The target is bacterioferritin, an iron-storage protein, from Candidatus Deferrimicrobium sp.

The target's sequence is: MKGNEKLLGTLNSLLSDELTAISQYMVHSEMCANWGYEKLHKDFEKRAVDEMKHAGKLIGRILFLEGTPIVNKLGRMSIGADASKQLAGDHALEMGAIQAYNQAIKLAGEVNDFATREMLEHILQEEDAHIDRIEALQDQIGHMTLPLFLTIQVG

The site is a mostly helical surface. Much of it is nonpolar, including the target's L19, I22, M26, V27, M52 and I59, with polar S23 and acidic E30 and E45 in the same helices. A neighbouring loop adds P69, V71, L74, R76 and M77.

The binder is a 65-residue miniprotein that starts as: DEDEKLLRAITKLTRAYLRFRRGGISRDEAERIIDEIERKADSFGEEKARVLRALAEAIREEVSQ

Computed backbone of the complex, before any changes:
Amino acid sequence: MKGNEKLLGTLNSLLSDELTAISQYMVHSEMCANWGYEKLHKDFEKRAVDEMKHAGKLIGRILFLEGTPIVNKLGRMSIGADASKQLAGDHALEMGAIQAYNQAIKLAGEVNDFATREMLEHILQEEDAHIDRIEALQDQIGHMTLPLFLTIQVG
Amino acid sequence: DEDEKLLRAITKLTRAYLRFRRGGISRDEAERIIDEIERKADSFGEEKARVLRALAEAIREEVSQ
Repeated sequence: MKGNEKLLGTLNSLLSDELTAISQYMVHSEMCANWGYEKLHKDFEKRAVDEMKHAGKLIGRILFLEGTPIVNKLGRMSIGADASKQLAGDHALEMGAIQAYNQAIKLAGEVNDFATREMLEHILQEEDAHIDRIEALQDQIGHMTLPLFLTIQVG
Repeated sequence: DEDEKLLRAITKLTRAYLRFRRGGISRDEAERIIDEIERKADSFGEEKARVLRALAEAIREEVSQ
């Protein structure tokens, strides 16, 4: 099925964002594992796995619409030197993703591609859950300080 | 199972990148590890294979700079 060109460009932009998020979240996950913060390691890893699934769905939809997945244009990673900075950088990625997904959902509706719109809406709900989790961890750091927060992140 | 294999492959890519950034392996060594991991993409379904290849290429580009 041949897709709308503007929508395909938007799906590829989302794919680029997803691949960037996978990379950043995996780097943060492995940095935490190296420091021995196993709970943070698993938290970042789970989020990265979710983004891998999103990238797969985007690729599958682009191919169905007879587009070409563009996988060589990643955004710049923002790697935090400590867990507080890592969460802040990841929060910024998720806020950008929510904005981009909302715009893509609107475009999908405008071009009468409701199957794409539904897929994007499901992904957006997962991004909302990511933001909620990141903000909860940031709140914990604010309440108890970073050093104390880290003591409960040891496996 | 295939999800777990993909996660393990991406973890290995990430560890190679971190080792390179910390000076623990050379650029040539990092690129060889990346190529070995990327070759495993052939064992996945198309969507997962494209994700793995995309991440391998992204990491290779970071290492090459």

Its first helix lays L7, I10, T14, R15, Y17 and L18 against the target around M26, V27 and E30. Its third helix, from E46 to A58, covers the target's L19, I22, the stretch from A55 to L63 and part of the loop.

All structures and outcomes here are computed predictions, and none has been tested by experiment. Each trial makes one mutation in the reference, meaning the best design so far, and is compared with it.

In which direction does E46→I, in the binder's third helix, shift affinity for the target? Downward; predicted affinity drops. Glutamate packs against the target's L63, and isoleucine does the same. A nonpolar side chain might seem the natural partner for leucine, but it gains no new contact, and the contacts leave the drop unexplained. The starting design remains the reference.

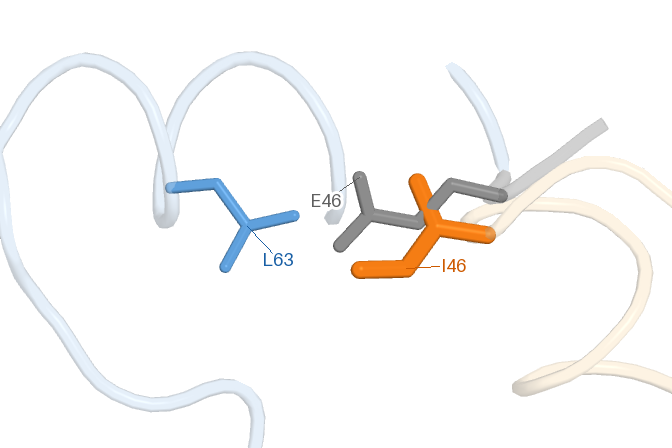
E46→I beside the target's L63, with the old side chain in gray, the new one in orange and the target in blue. Dashes in these pictures mark polar contacts in a single prediction; the text counts only contacts that most of the models share.

If K48→Q goes into the binder's third helix, is the complex more or less stable? More stable, the prediction says. Neither lysine nor glutamine makes steady contact with the target. Elsewhere, the binder's E47 gains the target's I59, while the binder's Y17 leaves the target's M77. Removing a positive charge may subtly alter how the helix sits, though any such effect is indirect. Q48 is carried forward in the new reference.

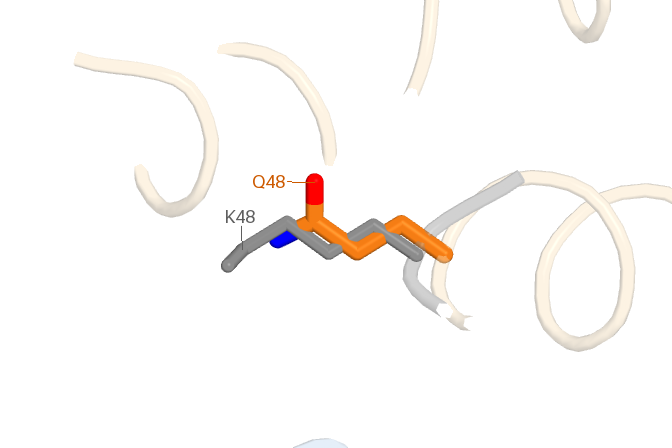
K48→Q, with no target residue close enough to be drawn.

What does T14→R, in the binder's first helix, do to affinity? It lowers predicted affinity sharply. Threonine sits against the target's M26, V27 and E30, whereas the arginine variant cannot be placed on the target with any confidence. Although arginine could in principle pair with E30, it is probably too long for a spot that a small residue already fills. T14 stays.

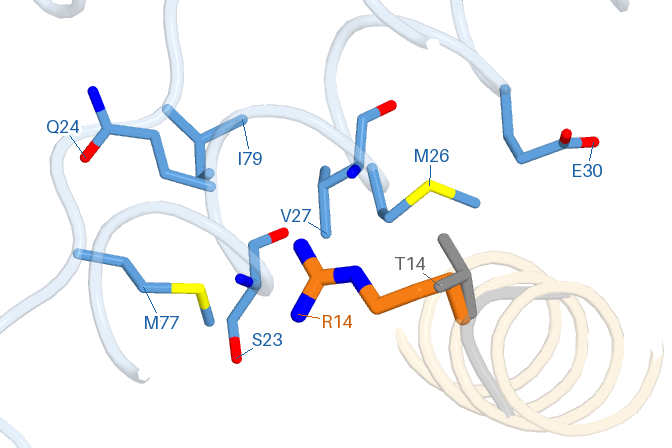
T14→R laid onto the reference's pose, near the target's S23, M26, V27, E30 and M77.

Does E47→L, in the binder's third helix, leave the target held more firmly? No, far less firmly in the prediction. Glutamate lies across the target's G56, I59 and G60, where the glycines leave the helix backbone exposed. With leucine, no reliable binding arrangement emerges, so there are no new contacts to compare. A branched side chain may fit this shallow patch poorly, or the charge may matter. E47 is retained.

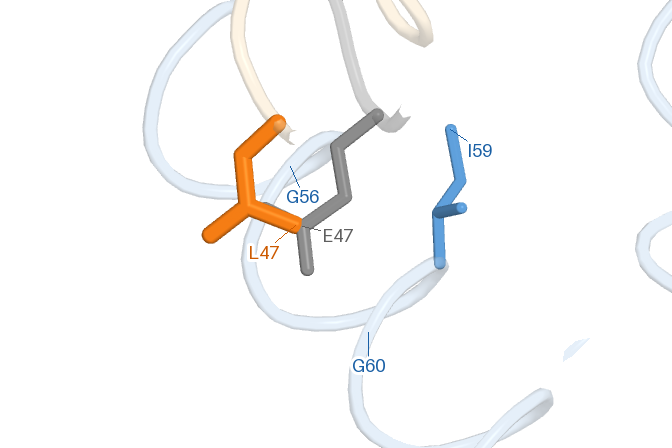
E47→L with the target's G56, I59 and G60.

Does L55→H, further along that helix, favour binding or disfavour it? It strongly favours predicted binding. Leucine rests on the target's L19 and I22, while histidine packs against the target's S23 and forms a hydrogen bond with it. The likely advantage is that a hydroxyl amid nonpolar residues now has a polar partner, which leucine cannot provide. H55 joins Q48 in the reference.

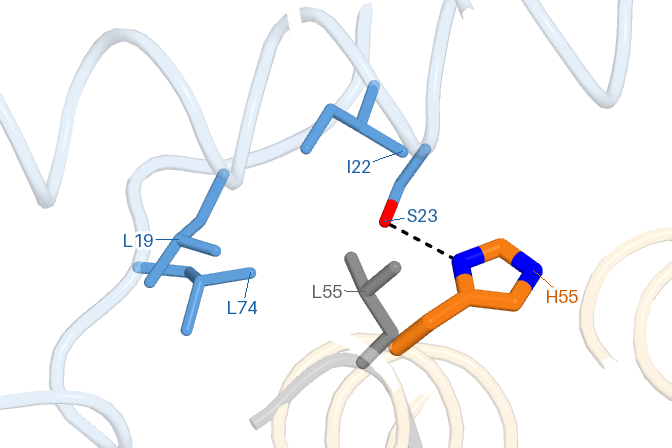
L55→H among the target's L19, I22, S23 and L74.

Does T11→N, in the binder's first helix, disrupt association with the target? Yes, predicted association is badly disrupted. Threonine only grazes the target's M26 and E30. Asparagine packs on M26 and hydrogen-bonds to E30, but the whole binder shifts. Despite some gains, including a salt bridge from its D3 to the target's K53, its I10 loses the target's M26, and its T14 and R15 lose their packing on E30. The new bond seems to come at the neighbours' expense, and T11 is kept.

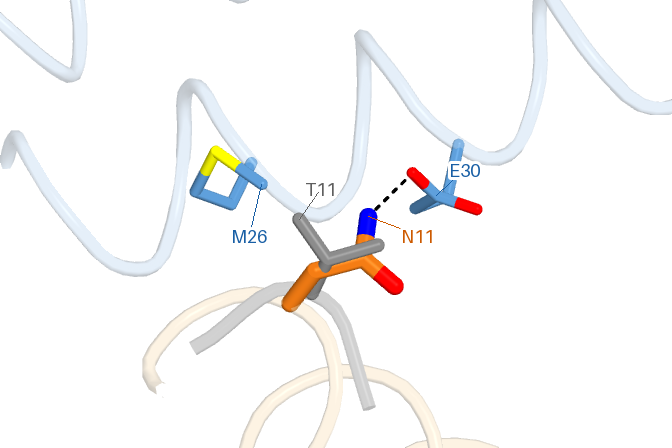
T11→N with the target's M26 and E30.

Which way does E62→P, near the end of the binder's third helix, move affinity? Downward, as modelled. Glutamate rests against the target's M77, and proline has no lasting contact with the target. Proline also lacks the backbone hydrogen that a helix uses for bonding, so it may fray this end as well as giving up the contact. The reference is unchanged.

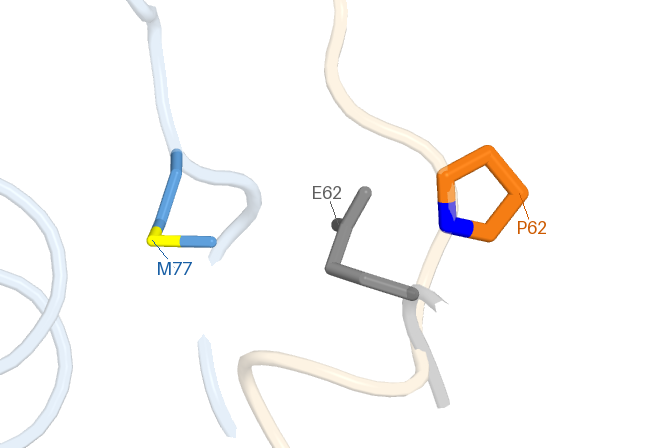
E62→P near the target's M77.

With V51→M in the binder's third helix, is the complex more or less stable? Less stable, by the computation. Valine lightly brushes the target's L19, I22, M52, A55 and I59, and methionine settles on M52 and A55. The binder's R50 gains the target's V71, but its T14 loses the target's M26 and its E47 loses I59. The longer side chain may prop the surfaces apart, so V51 stays.

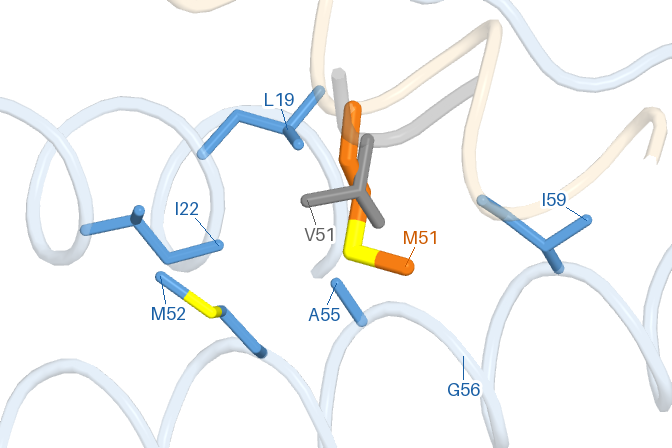
V51→M surrounded by the target's L19, I22, M52, A55, G56 and I59.

What does L7→V, early in the binder's first helix, do to affinity? It greatly lowers the expected affinity. Leucine spans the target's M26, E45 and V49, while valine reaches only E45. The binder's A58 picks up the target's L74, which evidently does not compensate. Valine appears too short to cover the nonpolar part of this patch, and the mutation is dropped.

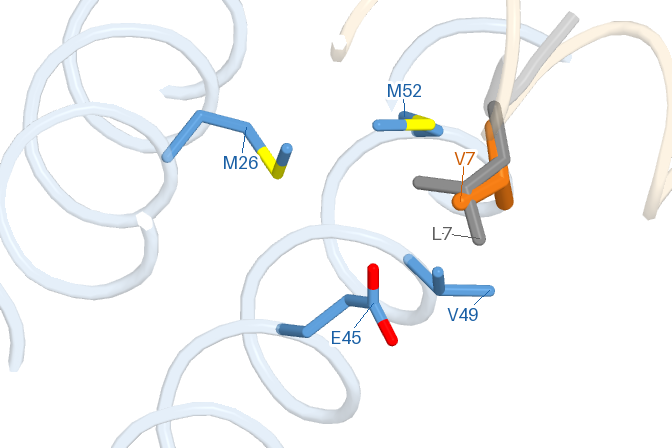
L7→V with the target's M26, E45, V49 and M52.

Does L7→M, at the same position, give a firmer hold than the reference? No, the predicted hold is much weaker. Methionine keeps the target's M26 and V49 and trades E45 for M52. The binder's H55 and A58 gain the target's I22 and L74, but its I10, R15 and L18 lose packing on M26, E30 and M31, respectively. Taken with valine, this suggests that leucine's particular shape seats the first helix in a way that nonpolar character alone does not. L7 remains.

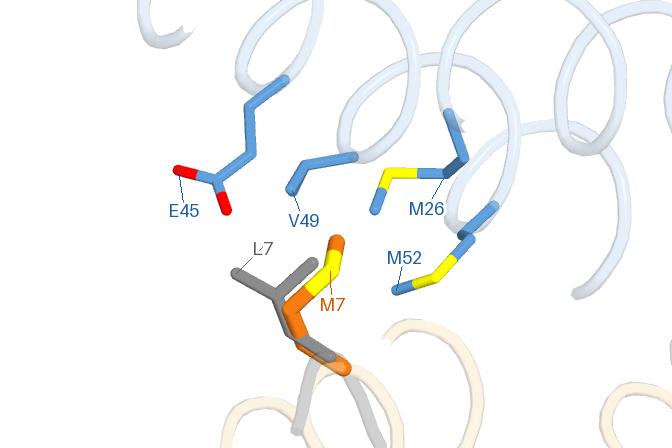
L7→M with the target's M26, E45, V49 and M52.

Is binding favoured or disfavoured by H55→T in the binder's third helix? Disfavoured, the prediction indicates. Histidine packs on the target's S23 and hydrogen-bonds to it, whereas threonine just skims the target's I22 and S23. Threonine has a bonding group but apparently lacks the reach to use it. Since leucine has size without polarity, the position seems to need both, and H55 is kept.

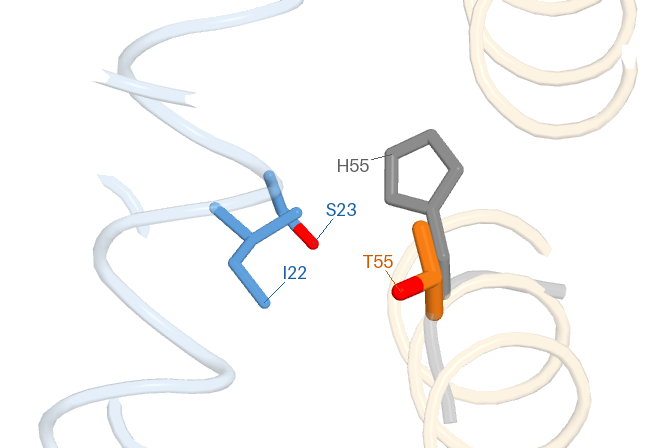
H55→T beside the target's I22 and S23.

Does L6→M, in the binder's first helix, disrupt association? Yes, severely in the prediction. Both side chains make only glancing contact with the target's M52. Further off, the binder's H55 and A58 gain the target's I22 and L74, while its E47 comes away from the target's G56 and I59. Leucine may help set the binder's helices against each other, but the local contacts do not account for so large a loss. L6 stays.

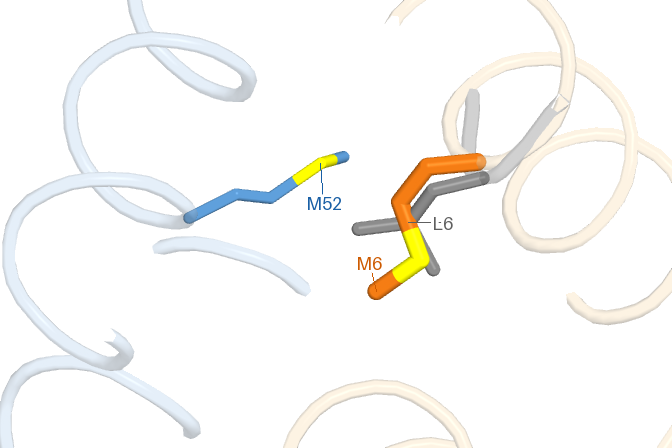
L6→M near the target's M52.

In which direction does R50→E, in the binder's third helix, shift affinity? Neither; predicted affinity is about unchanged. Arginine packs on the target's I59 and P69, and glutamate on the target's V71 instead. These partners are all nonpolar, which may be why reversing the charge matters so little. The reference keeps R50.

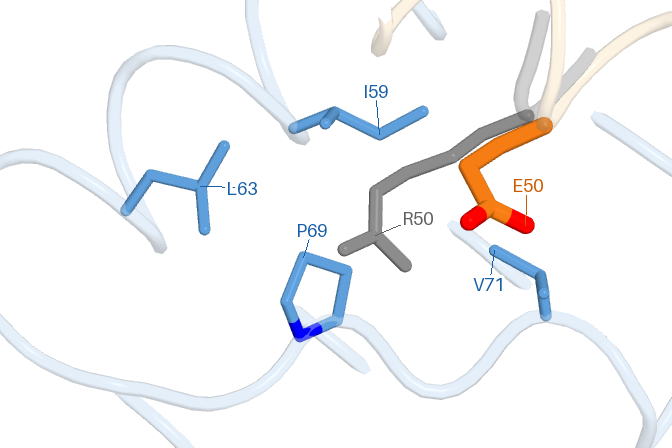
R50→E with the target's I59, L63, P69 and V71.

If I10→Q goes into the binder's first helix, is the complex more or less stable? Much less stable, as computed. Isoleucine lies against the target's M26 and M52, and glutamine keeps only M52. The binder slips, gaining contacts through its D3 and L7 while its T14 leaves the target's M26, V27 and E30. A polar amide probably suits the methionine patch too poorly to anchor the helix. I10 is retained.

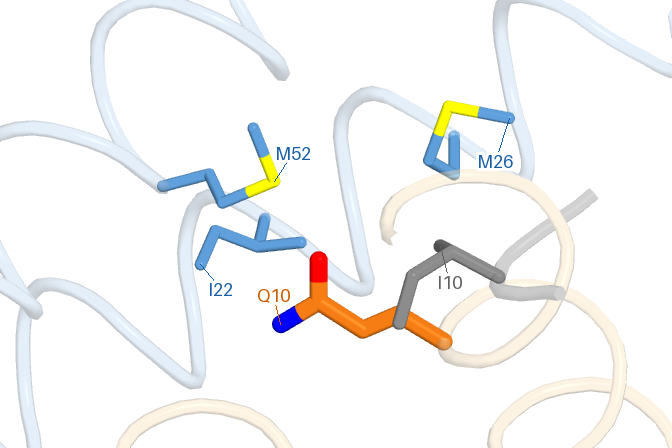
I10→Q with the target's I22, M26 and M52.

What does T11→H, in the same helix, do to affinity? It lowers predicted affinity steeply. Where threonine scarcely meets the target, histidine packs on the target's M26 and E45 and hydrogen-bonds to E30 and E45. The binder's R50 also gains the target's V71, so the contacts alone do not explain the loss. Asparagine and histidine both add hydrogen bonds here and both fare much worse, suggesting that the position suits threonine's compact shape. T11 stays.

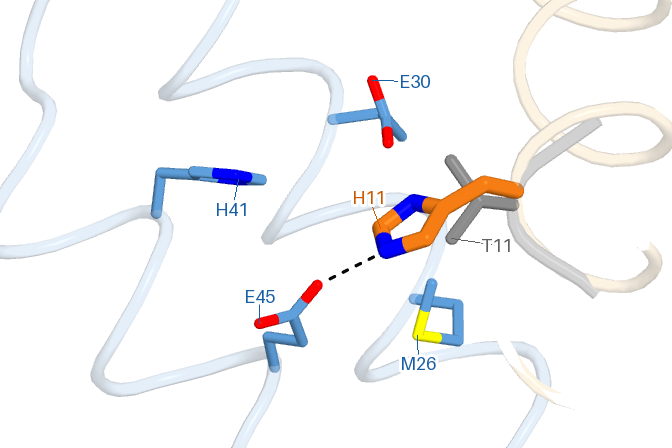
T11→H among the target's M26, E30, H41 and E45.

Does A54→P, in the binder's third helix, leave the target bound more firmly? No, it is expected to be bound far less firmly. Proline touches the target's L19 and V71 just as alanine does, although the binder's E47 loses the target's I59. The probable cost lies in the backbone, since proline tends to kink a helix and this one carries much of the interface. The mutation is set aside.

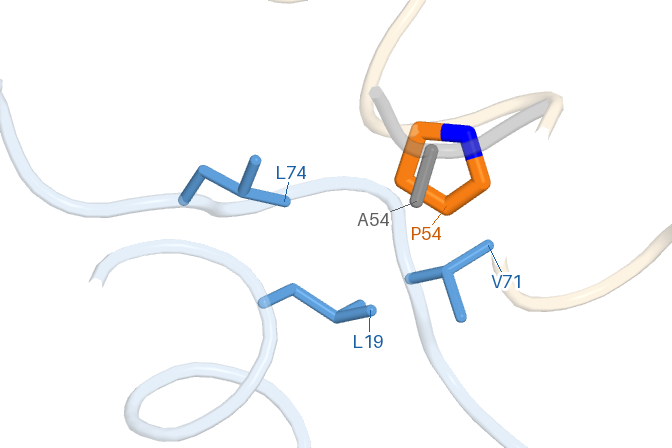
A54→P with the target's L19, V71 and L74.

Does A54→S, at that same position, favour binding or disfavour it? Neither, it seems; predicted binding is about the same. Serine keeps alanine's contact with the target's L19 and gives up V71. A small side chain that leaves the helix intact appears sufficient here, even a polar one. With nothing gained, A54 remains.

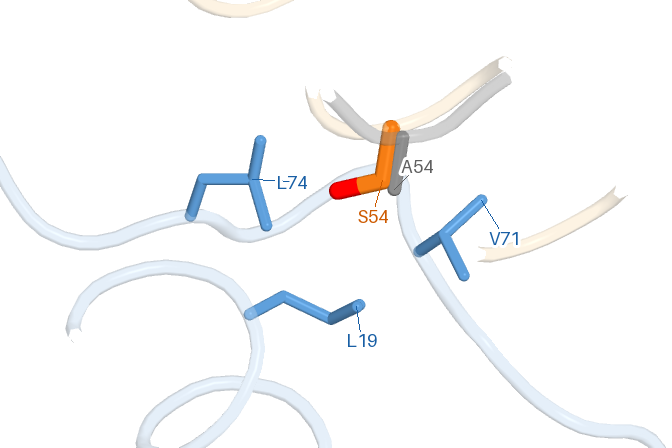
A54→S with the target's L19, V71 and L74.

Does R50→I, in the binder's third helix, disrupt association? No, predicted association is promoted. Isoleucine keeps arginine's contacts with the target's I59 and P69 and adds V71. Arginine and glutamate each cover only part of this nonpolar patch, so a branched hydrocarbon that spans it is plausibly the better match. I50 is carried forward.

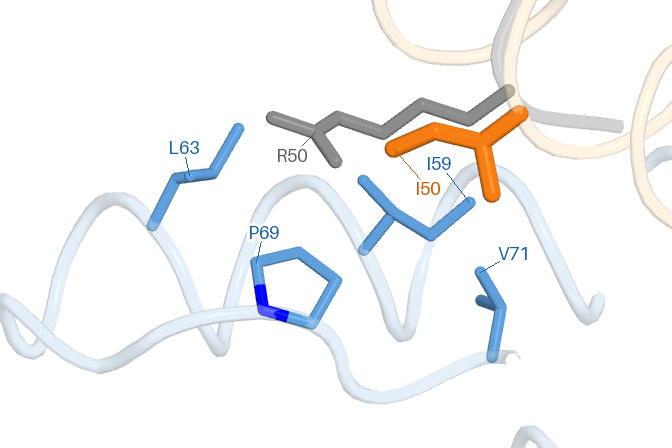
R50→I with the target's I59, L63, P69 and V71.

The best design overall combines K48→Q, R50→I and L55→H. It is predicted to bind far better than the start, and its interface is modelled with confidence. At its tail, E61 and E62 form salt bridges with the target's R76, and Q65 hydrogen-bonds to the same residue, though no trial isolates the value of these bonds.

Its sequence is: DEDEKLLRAITKLTRAYLRFRRGGISRDEAERIIDEIERKADSFGEEQAIVLRAHAEAIREEVSQ

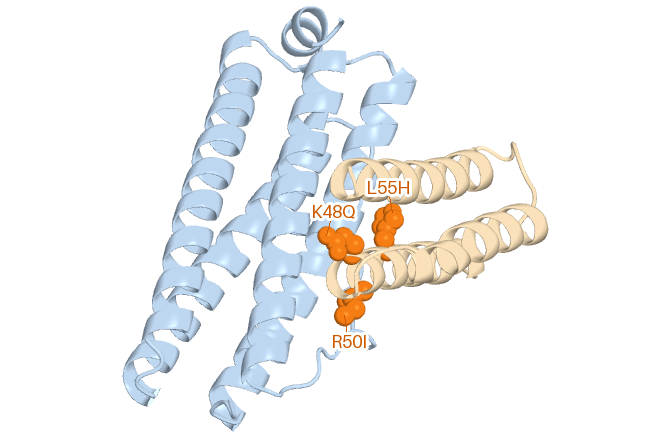
The final complex, with the target in pale blue, the binder in pale orange and the side chains that differ from the start as orange spheres.

What does this target want from a binder? On the binder's first helix, the predictions favour L7 and I10 as closely fitted nonpolar anchors around the target's M26, V49 and M52, compact threonines at 11 and 14 near the target's E30, and leucine at 6. The binder's R15 pairs with E30, and its Y17 and L18 cover the target's V27 and M31, but these positions are untested.

On the binder's third helix, the predictions favour histidine at 55 to reach the target's S23, and isoleucine at 50 to span the target's I59, P69 and V71. They also favour valine at 51, a small residue at 54, glutamates at 46, 47 and 62, and glutamine over lysine at 48, away from the interface. They argue against proline in this helix, larger side chains at 11, 14 and 51, a polar residue at 10, and nonpolar replacements at 46 and 47. An added hydrogen bond or contact appears to help only where it fits without unseating the rest of the interface.